# Refining a minibinder against a Pedobacter CI repressor-like protein

Our target is a bacteriophage CI repressor N-terminal domain-containing protein from Pedobacter, or possibly one domain of it. The site spans several helices and loops, where aromatic and aliphatic side chains lie among charged ones. Everything we say about binding comes from a model: structures and outcomes alike are computed, not measured.

Here is the target: MVEKIDKTLILNRIKSHYKFKSDVQLAKFFGIAGTTLSNWYVRDTMNYDLVFTKCGELNPNWIVFGEGKPTKGYPNLEDTPFSITEEVLEKIKSAKDMEIARLQELLASHEATIAAQAIAMEAMKKLLDLQGKG

And here is our 79-residue starting minibinder: SDIERLFAMPGGARALERQLESIVREERQRGDLSPEERKRRALARLAFYMRMFIKMNNDPDDLLEALRAFLRIWREVAQ

Here is the predicted structure of the unmutated complex.
């Protein structure tokens, strides 16, 4: 299942950080109409580039995922390619492990079917032998 | 909004690549920051969109293709 990015949580983090008490203040901060901001909540959408531009001092990973520190301590950018590679490889491994488990279940089902067919064929062979004895 | 949907679809790695390339072009055109500040912000945005892609896409082939594009573009910006 695809993980959903919670735009309300993002907007709440931003309001909390800047100590805005209302969405009116937040909309003014972004330079957008209140109806535009309201649509972000209702349609579960967001203009990420606007947010990053207006919150330029904030860590994008903290804004969106709540990870790391809000202002300083961007994840060590030198380590980012390694950590991203690890995330990708772990997700691929998990997906392949799940597919292997699925295939093992399918194989077991086919083996049961083959066994049932063999029993039926043996019974049919016995019936045919009884008819042909003679 | 549309970007989340595109990342989730089969073949979403191409949408990610286009987004990362757009970020690089946009940041190069900004004259209001020092070269080092532009580089840091570009890299942070690249990482963010790649992490979004990883959360949205479950296809091993797309994930690998996206990783290759990410690492290539990252290196170009970081050097």
């Amino acid at each position: 299942m695809v993980e959903k990015i919670d735009k309300t949580l993002i907007l709440n983090r931003i309001k909390s950080h800047y100590k805005f008490k209302s969405d009116v203040q937040l909309a003014k901060f972004f330079g957008i109409a209140g109806t535009t901001l309201s649509n972000w909540y209702v349609r579960d959408t967001m203009n990420y580039d606007l947010v990053f531009t207006k919150c330029g001092e904030l860590n994008p990973n903290w804004i969106v995922f709540g990870e790391g520190k809000p202002t300083k301590g961007y994840p060590n950018l030198e380590d980012t390619p390694f950590s991203i590679t690890e995330e990708v490889l772990e997700k691929i491994k998990s997906a392949k492990d799940m597919e292997i488990a699925r295939l093992q279940e399918l194989l077991a089902s086919h083996e049961a079917t083959i066994a049932a067919q063999a029993i039926a064929m043996e019974a049919m062979k016995k019936l045919l032998d009884l008819q042909g004895k003679g | 909004s549309d970007i989340e949907r595109l990342f989730a679809m089969p073949g979403g790695a191409r949408a990610l690549e286009r987004q990362l390339e757009s970020i690089v072009r946009e940041e190069r055109q900004r004259g209001d920051l020092s070269p080092e500040e532009r580089k840091r912000r570009a890299l942070a945005r690249l990482a963010f969109y790649m992490r979004m892609f990883i959360k949205m896409n479950n296809d091993p082939d797309d994930l690998l293709e996206a990783l290759r594009a990410f690492l290539r573009i990252w290196r170009e910006v970081a050097q």

The binder meets the target mainly through helices 3 and 4. All mutations are in the binder, and each mutant is built on and compared with the reference, our best design so far.

1. We begin in helix 4 with p.Phe70Trp, where the phenylalanine rests against target Ile84. Predicted affinity is about the same, so the starting design remains the reference. Tryptophan keeps that contact and also reaches target Thr80 and Pro81. There seems to be room for a larger ring, but no reward for it.

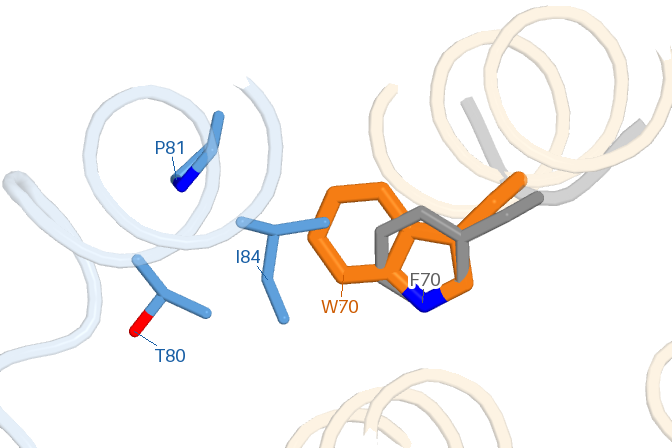
Here p.Phe70Trp appears with the old side chain gray, the new one orange, and target Thr80, Pro81 and Ile84 blue. Throughout, dashed lines are the polar contacts of just the one model drawn; only those that persist from model to model count as bonds in the text.

2. In helix 3, we try p.Leu43Ala/p.Arg51Glu. Leu43 touches target Leu77, while Arg51 hydrogen-bonds to target Asn61, lies against Phe65 and Ile84, and forms salt bridges with Glu67 and Glu87. The pair is predicted to be harmless, and the reference stands. Glu51 retains target Ile84 but faces the like charge of Glu87. Neighbors may compensate: binder Lys39 picks up target Leu77, and binder Lys55 pairs with target Glu67.

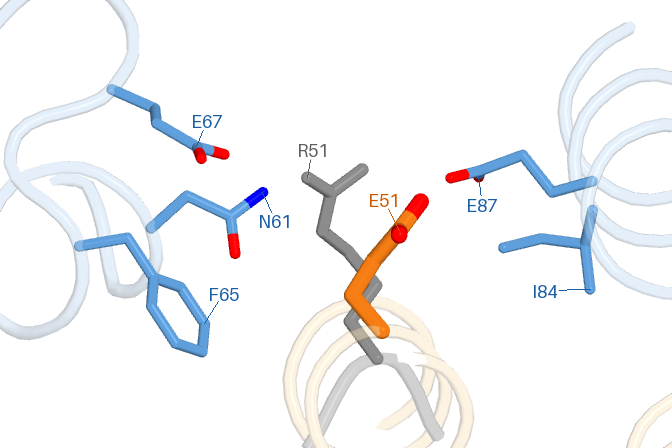
We see p.Arg51Glu among target Asn61, Phe65, Glu67, Ile84 and Glu87.

3. Next comes p.Ala47Gln/p.Phe70Asp. Ala47, in helix 3, only grazes target Thr80 and Ile84, and Phe70 leans on that same isoleucine. Predicted affinity decreases sharply, and we keep neither mutation. The model cannot place this binder reliably, leaving no contacts to interpret. A charge at a hydrophobic position is a plausible cause, but this mutant cannot separate the two mutations.

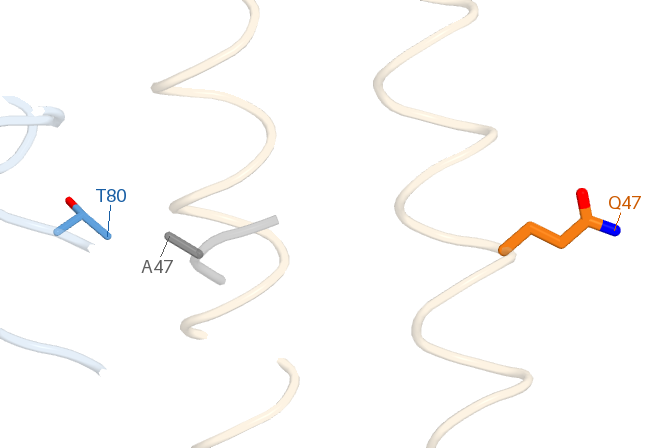
Overlaid on the earlier pose, p.Ala47Gln appears beside target Thr80.

4. Consider p.Phe48Met, in helix 3, where the ring sits among target Tyr48, Phe52, Pro60, Val64 and Phe65. This is predicted to boost binding and becomes the reference. Methionine trades target Tyr48 for Asn61 and keeps the rest. A nonaromatic hydrophobic chain may fit this patch more comfortably than a flat ring.

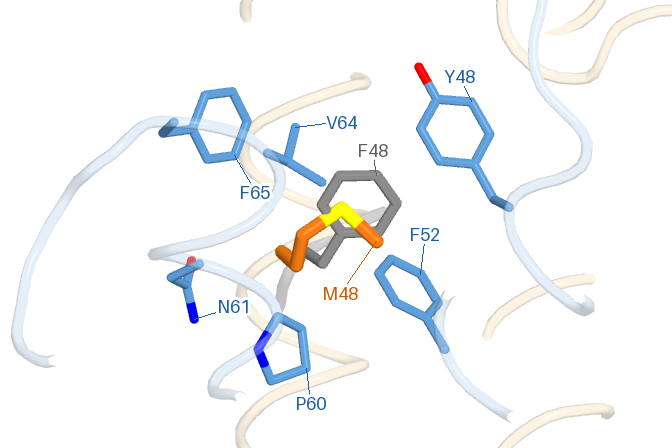
Target Tyr48, Phe52, Pro60, Asn61, Val64 and Phe65 surround p.Phe48Met.

5. With p.Pro60Tyr, we replace a helix 4 proline that contacts target Ile92. Predicted affinity hardly moves, so proline stays. Tyrosine touches target Ile92 and Lys96, but the extra reach apparently adds little.

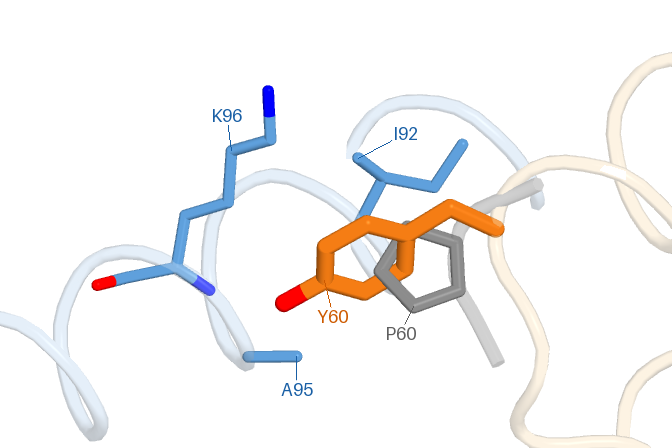
This view shows p.Pro60Tyr with target Ile92, Ala95 and Lys96.

6. Now take p.Arg40Tyr/p.Asn57Ser. Arg40, in helix 3, lies against target Tyr74, and Asn57, in the following loop, makes a backbone hydrogen bond to target Lys91. Predicted affinity is higher, and both mutations enter the reference. Tyr40 contacts target Tyr74 and Leu77, while Ser57 preserves the backbone bond. Broader hydrophobic contact may help, though either mutation could be responsible.

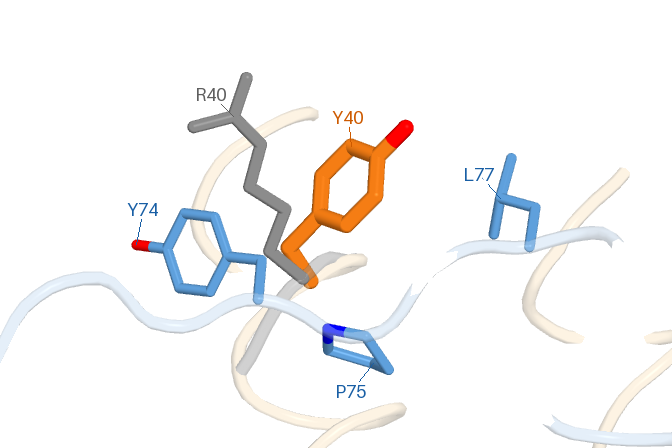
Target Tyr74, Pro75 and Leu77 are drawn around p.Arg40Tyr.

7. What about p.Arg51His? The arginine hydrogen-bonds to target Asn61, contacts Phe65 and Ile84, and pairs with Glu87. The swap is predicted to be harmless, and the reference is unchanged. Histidine keeps only target Phe65 and Ile84, suggesting, as glutamate did, that the polar contacts here are dispensable.

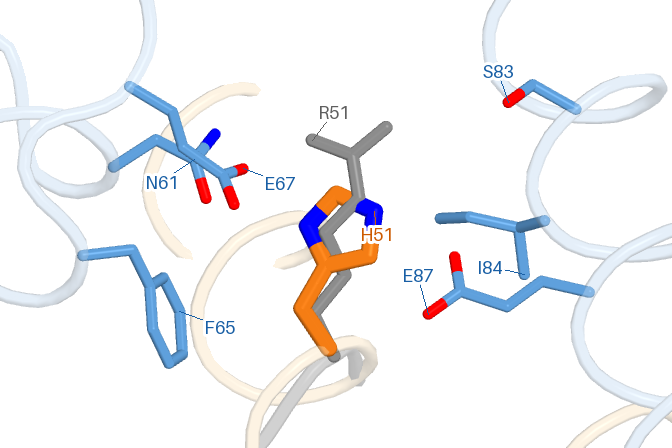
Here is p.Arg51His with target Asn61, Phe65, Ile84 and Glu87.

8. In p.Ser1Asp/p.Met48Ser, we change the N-terminal serine, which skims the target around Thr45 and Met46, and the methionine lodged among target Phe52, Pro60, Asn61, Val64 and Phe65. The pair is predicted to diminish binding, so we drop it. Asp1 only brushes target Met46, and Ser48 retains just target Pro60. The likelier cause is that a small polar residue leaves the hydrophobic patch unfilled.

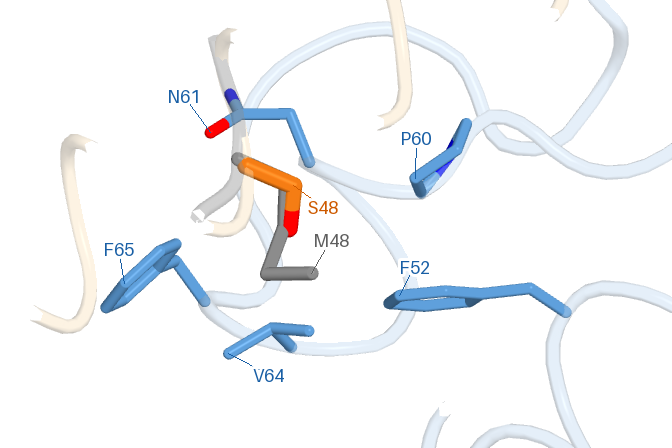
We see p.Met48Ser against target Phe52, Pro60, Asn61, Val64 and Phe65.

9. Then p.Met48Ile replaces that same methionine in the patch around target Phe52 and Val64. Predicted affinity is essentially unchanged, and methionine stays. Isoleucine touches all the same target residues, which suggests that aliphatic bulk matters more than the sulfur or the exact shape.

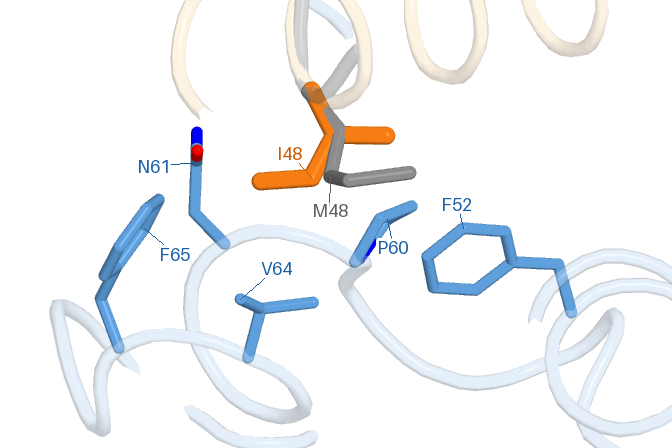
Target Phe52, Pro60, Asn61, Val64 and Phe65 frame p.Met48Ile.

10. At the end of helix 3, p.Met56Pro replaces a side chain touching target Ile5. This is predicted to be harmful, and we set it aside. Proline finds no lasting target contact, and binder Met48 loses target Phe65. Lacking a backbone amide hydrogen, proline may disturb the end of the helix.

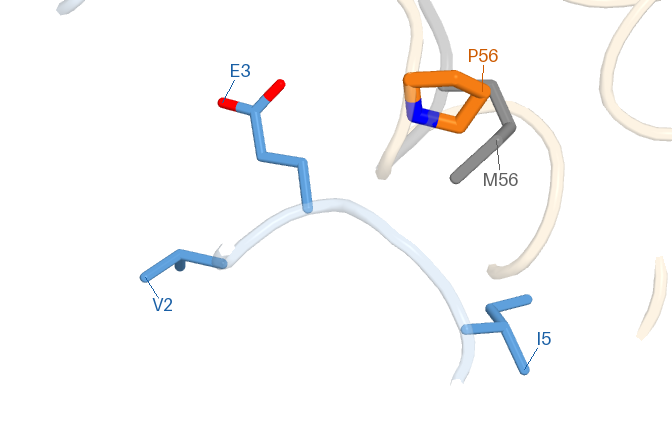
This is p.Met56Pro with target Val2, Glu3 and Ile5.

11. Staying in helix 3, we try p.Arg45Tyr/p.Ala47Gln. Arg45 forms a salt bridge with target Asp49, and Ala47 scarcely reaches target Asn61, Thr80 and Ile84. Predicted affinity increases, giving us a new reference. Tyr45 settles against target Phe52 and Pro60, while Gln47 touches target Thr80 and takes over binder Arg51's hydrogen bond to target Asn61. Aromatic packing, the longer polar side chain, or both may outweigh the lost salt bridge.

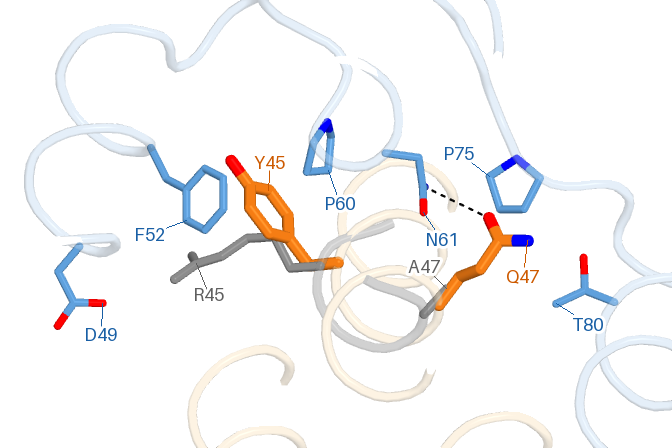
Here p.Arg45Tyr/p.Ala47Gln appears with target Asp49, Phe52, Pro60, Asn61 and Thr80.

12. Next is p.Ser1Tyr/p.Tyr40Met. Ser1 now contacts target Thr45 and Tyr48 and shares a backbone hydrogen bond with target Met46; Tyr40 rests on target Tyr74. Predicted affinity holds steady, as does the reference. Tyr1 has no stable partner, while Met40 touches target Tyr74 and Leu77. The terminal contacts look expendable, and position 40 seems not to need a ring.

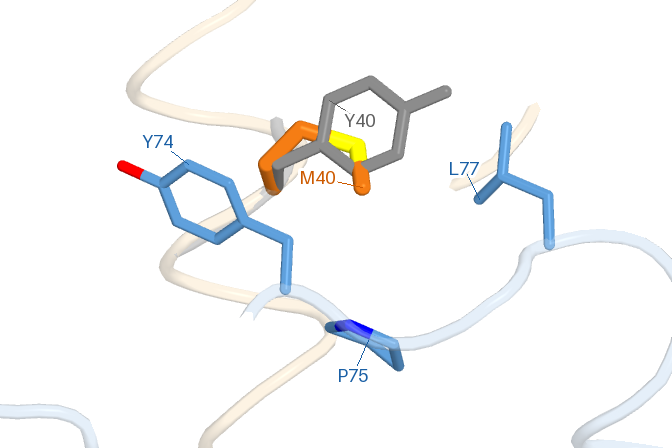
We see p.Tyr40Met beside target Tyr74, Pro75 and Leu77.

13. With p.Met50Glu/p.Asn58Tyr, we change a helix 3 methionine lying on target Ile84 and a loop asparagine that grazes target Lys91 and Ala95. Predicted affinity is much lower, and we discard both. The binder shifts: Glu50 still meets target Ile84, Tyr58 brushes target Val2, and binder Arg51 loses target Ile84 and Glu87. Either charge against a hydrophobic surface or bulk in the loop could be responsible.

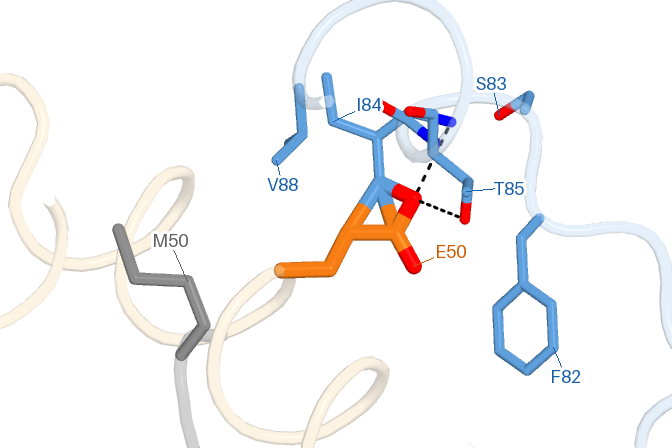
With the old binder overlaid on the new pose, p.Met50Glu appears near target Phe82, Ile84 and Val88.

14. Now consider p.Ala44Asn/p.Phe70Asp. Ala44, in helix 3, touches target Pro60 and Pro75 and makes a backbone hydrogen bond to target Asn61; Phe70 contacts target Ile84. Together the mutations are predicted to diminish binding, and neither is kept. Asn44 holds the bond and trades target Pro75 for Leu77, while Asp70 nearly loses target Ile84. Suspicion again falls on aspartate, though it has not been tested alone.

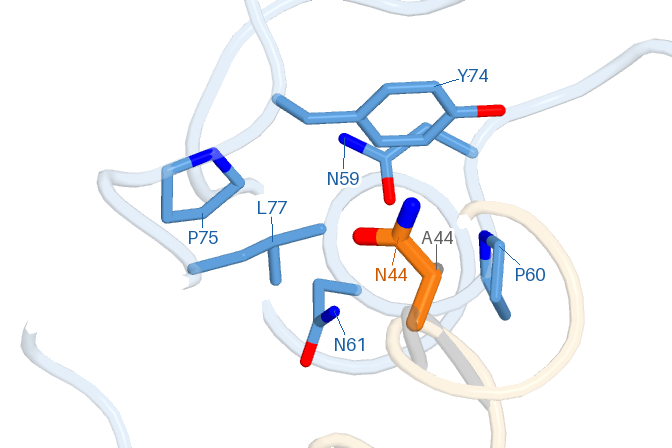
Target Pro60, Asn61, Pro75 and Leu77 are shown around p.Ala44Asn.

15. Back at the N terminus, p.Ser1Glu replaces the serine contacting target Thr45, Met46 and Tyr48. The mutation is predicted to be harmless, and we retain serine. Glutamate makes no persistent contact, further evidence that this position contributes little.

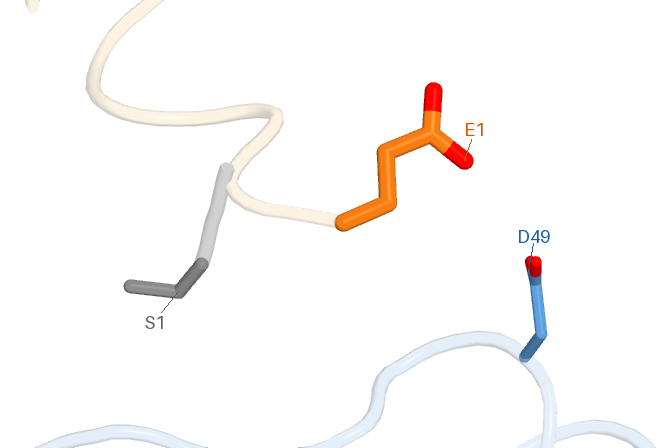
The old binder is superimposed on the new pose to show p.Ser1Glu with target Asp49.

16. We turn to p.Tyr40Met/p.Trp74Phe. Tyr40 touches target Tyr74. Binder Trp74, in helix 4, lies across target Pro75, Leu77, Thr80 and Pro81 and hydrogen-bonds to the leucine's backbone. Predicted affinity stays level, so we keep the reference. Both replacements preserve the packing, although phenylalanine cannot donate the hydrogen bond. Covering this surface probably matters more than that bond.

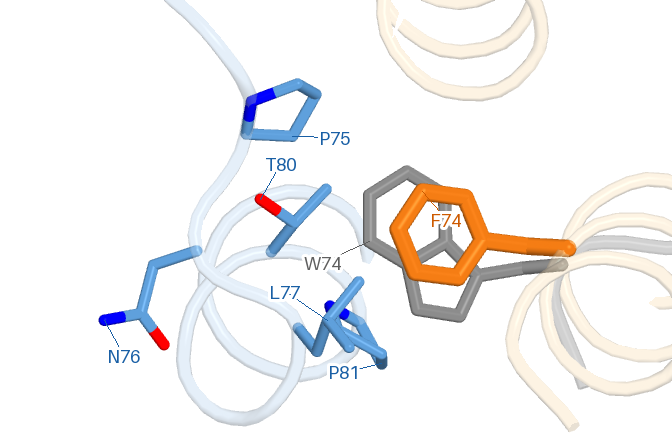
Here is p.Trp74Phe with target Pro75, Leu77, Thr80 and Pro81.

17. In helix 3, p.Arg51Leu/p.Lys55Glu replaces two basic residues. Both touch target Phe65, and Arg51 also contacts target Ile84 and pairs with Glu67 and Glu87. This is predicted to be very harmful, and we leave it behind. Leu51 touches target Ile5, Phe65 and Ile84. Glu55 gains a backbone hydrogen bond to target Lys91 and pairs with target Lys7, while binder Glu4 loses its bonds to target Lys7 and Tyr48. Since position 51 tolerated other changes, the charge reversal at 55, or the combination, is the likelier cause.

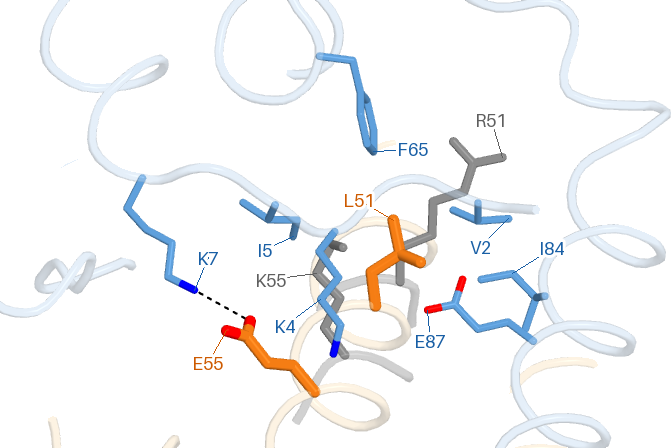
We see p.Arg51Leu/p.Lys55Glu with target Ile5, Lys7, Phe65, Ile84 and Glu87.

18. With p.Tyr45Trp, we enlarge the ring resting on target Phe52 and Pro60. Predicted affinity is much the same, and tyrosine stays. Tryptophan touches the same pair, so either aromatic seems sufficient.

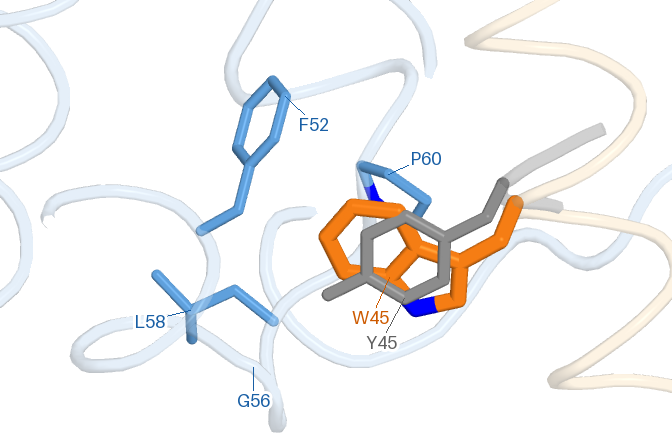
Target Phe52, Gly56, Leu58 and Pro60 accompany p.Tyr45Trp.

19. Now take p.Glu4Lys/p.Met56Arg. Glu4, in helix 1, forms a salt bridge with target Lys7 and both touches and hydrogen-bonds to target Tyr48; Met56 currently has no stable contact. Predicted affinity decreases, and the reference stands. Lys4 finds no steady partner, Arg56 only skims target Val2 and Lys91, and binder Met48 loses target Asn61 and Phe65. Reversing the charge opposite a lysine is a likely cause, though Arg56 may contribute.

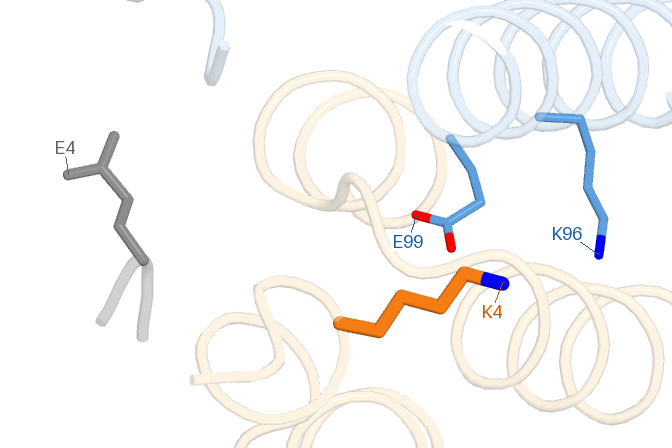
With the old binder placed on the new pose, p.Glu4Lys appears with target Lys96 and Glu99.

Our best design overall is therefore mutant 11, carrying p.Arg40Tyr/p.Arg45Tyr/p.Ala47Gln/p.Phe48Met/p.Asn57Ser. Its predicted affinity is far higher than the starting design's, and its interface is modelled with confidence.

Here is its sequence: SDIERLFAMPGGARALERQLESIVREERQRGDLSPEERKYRALAYLQMYMRMFIKMSNDPDDLLEALRAFLRIWREVAQ

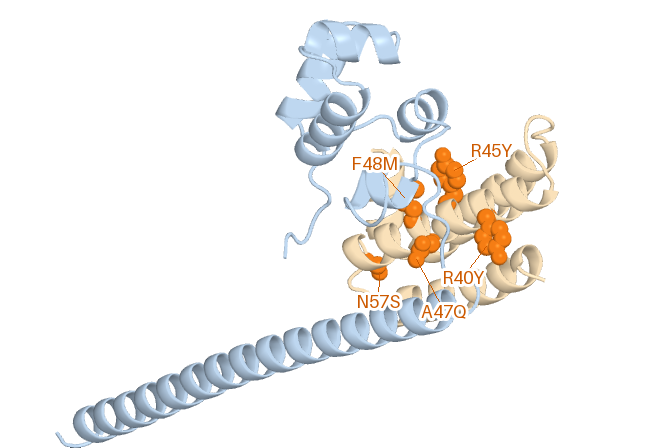
The whole final complex shows the target in pale blue, the binder in pale orange, and side chains that differ from the start as orange spheres.

So what does this target want? In helix 3, the predictions favor methionine or isoleucine at 48, against target Phe52, Pro60, Val64 and Phe65. They favor an aromatic at 45 together with glutamine at 47, which hydrogen-bonds to target Asn61, and tyrosine or methionine at 40 alongside serine at 57. They also favor keeping hydrophobic side chains at 50 and 70 against target Ile84, an aromatic at 74, lysine at 55, and glutamate at 4 opposite target Lys7. Binder Ile54 and the helix 4 leucines cover the target from Pro81 to Ile92, but remain untested. Positions 1, 51 and 60 look tolerant.

The predictions argue against proline at 56. With less certainty, because these mutations come in pairs, they also disfavor serine at 48, acids at 50, 55 or 70, lysine at 4, and possibly tyrosine at 58.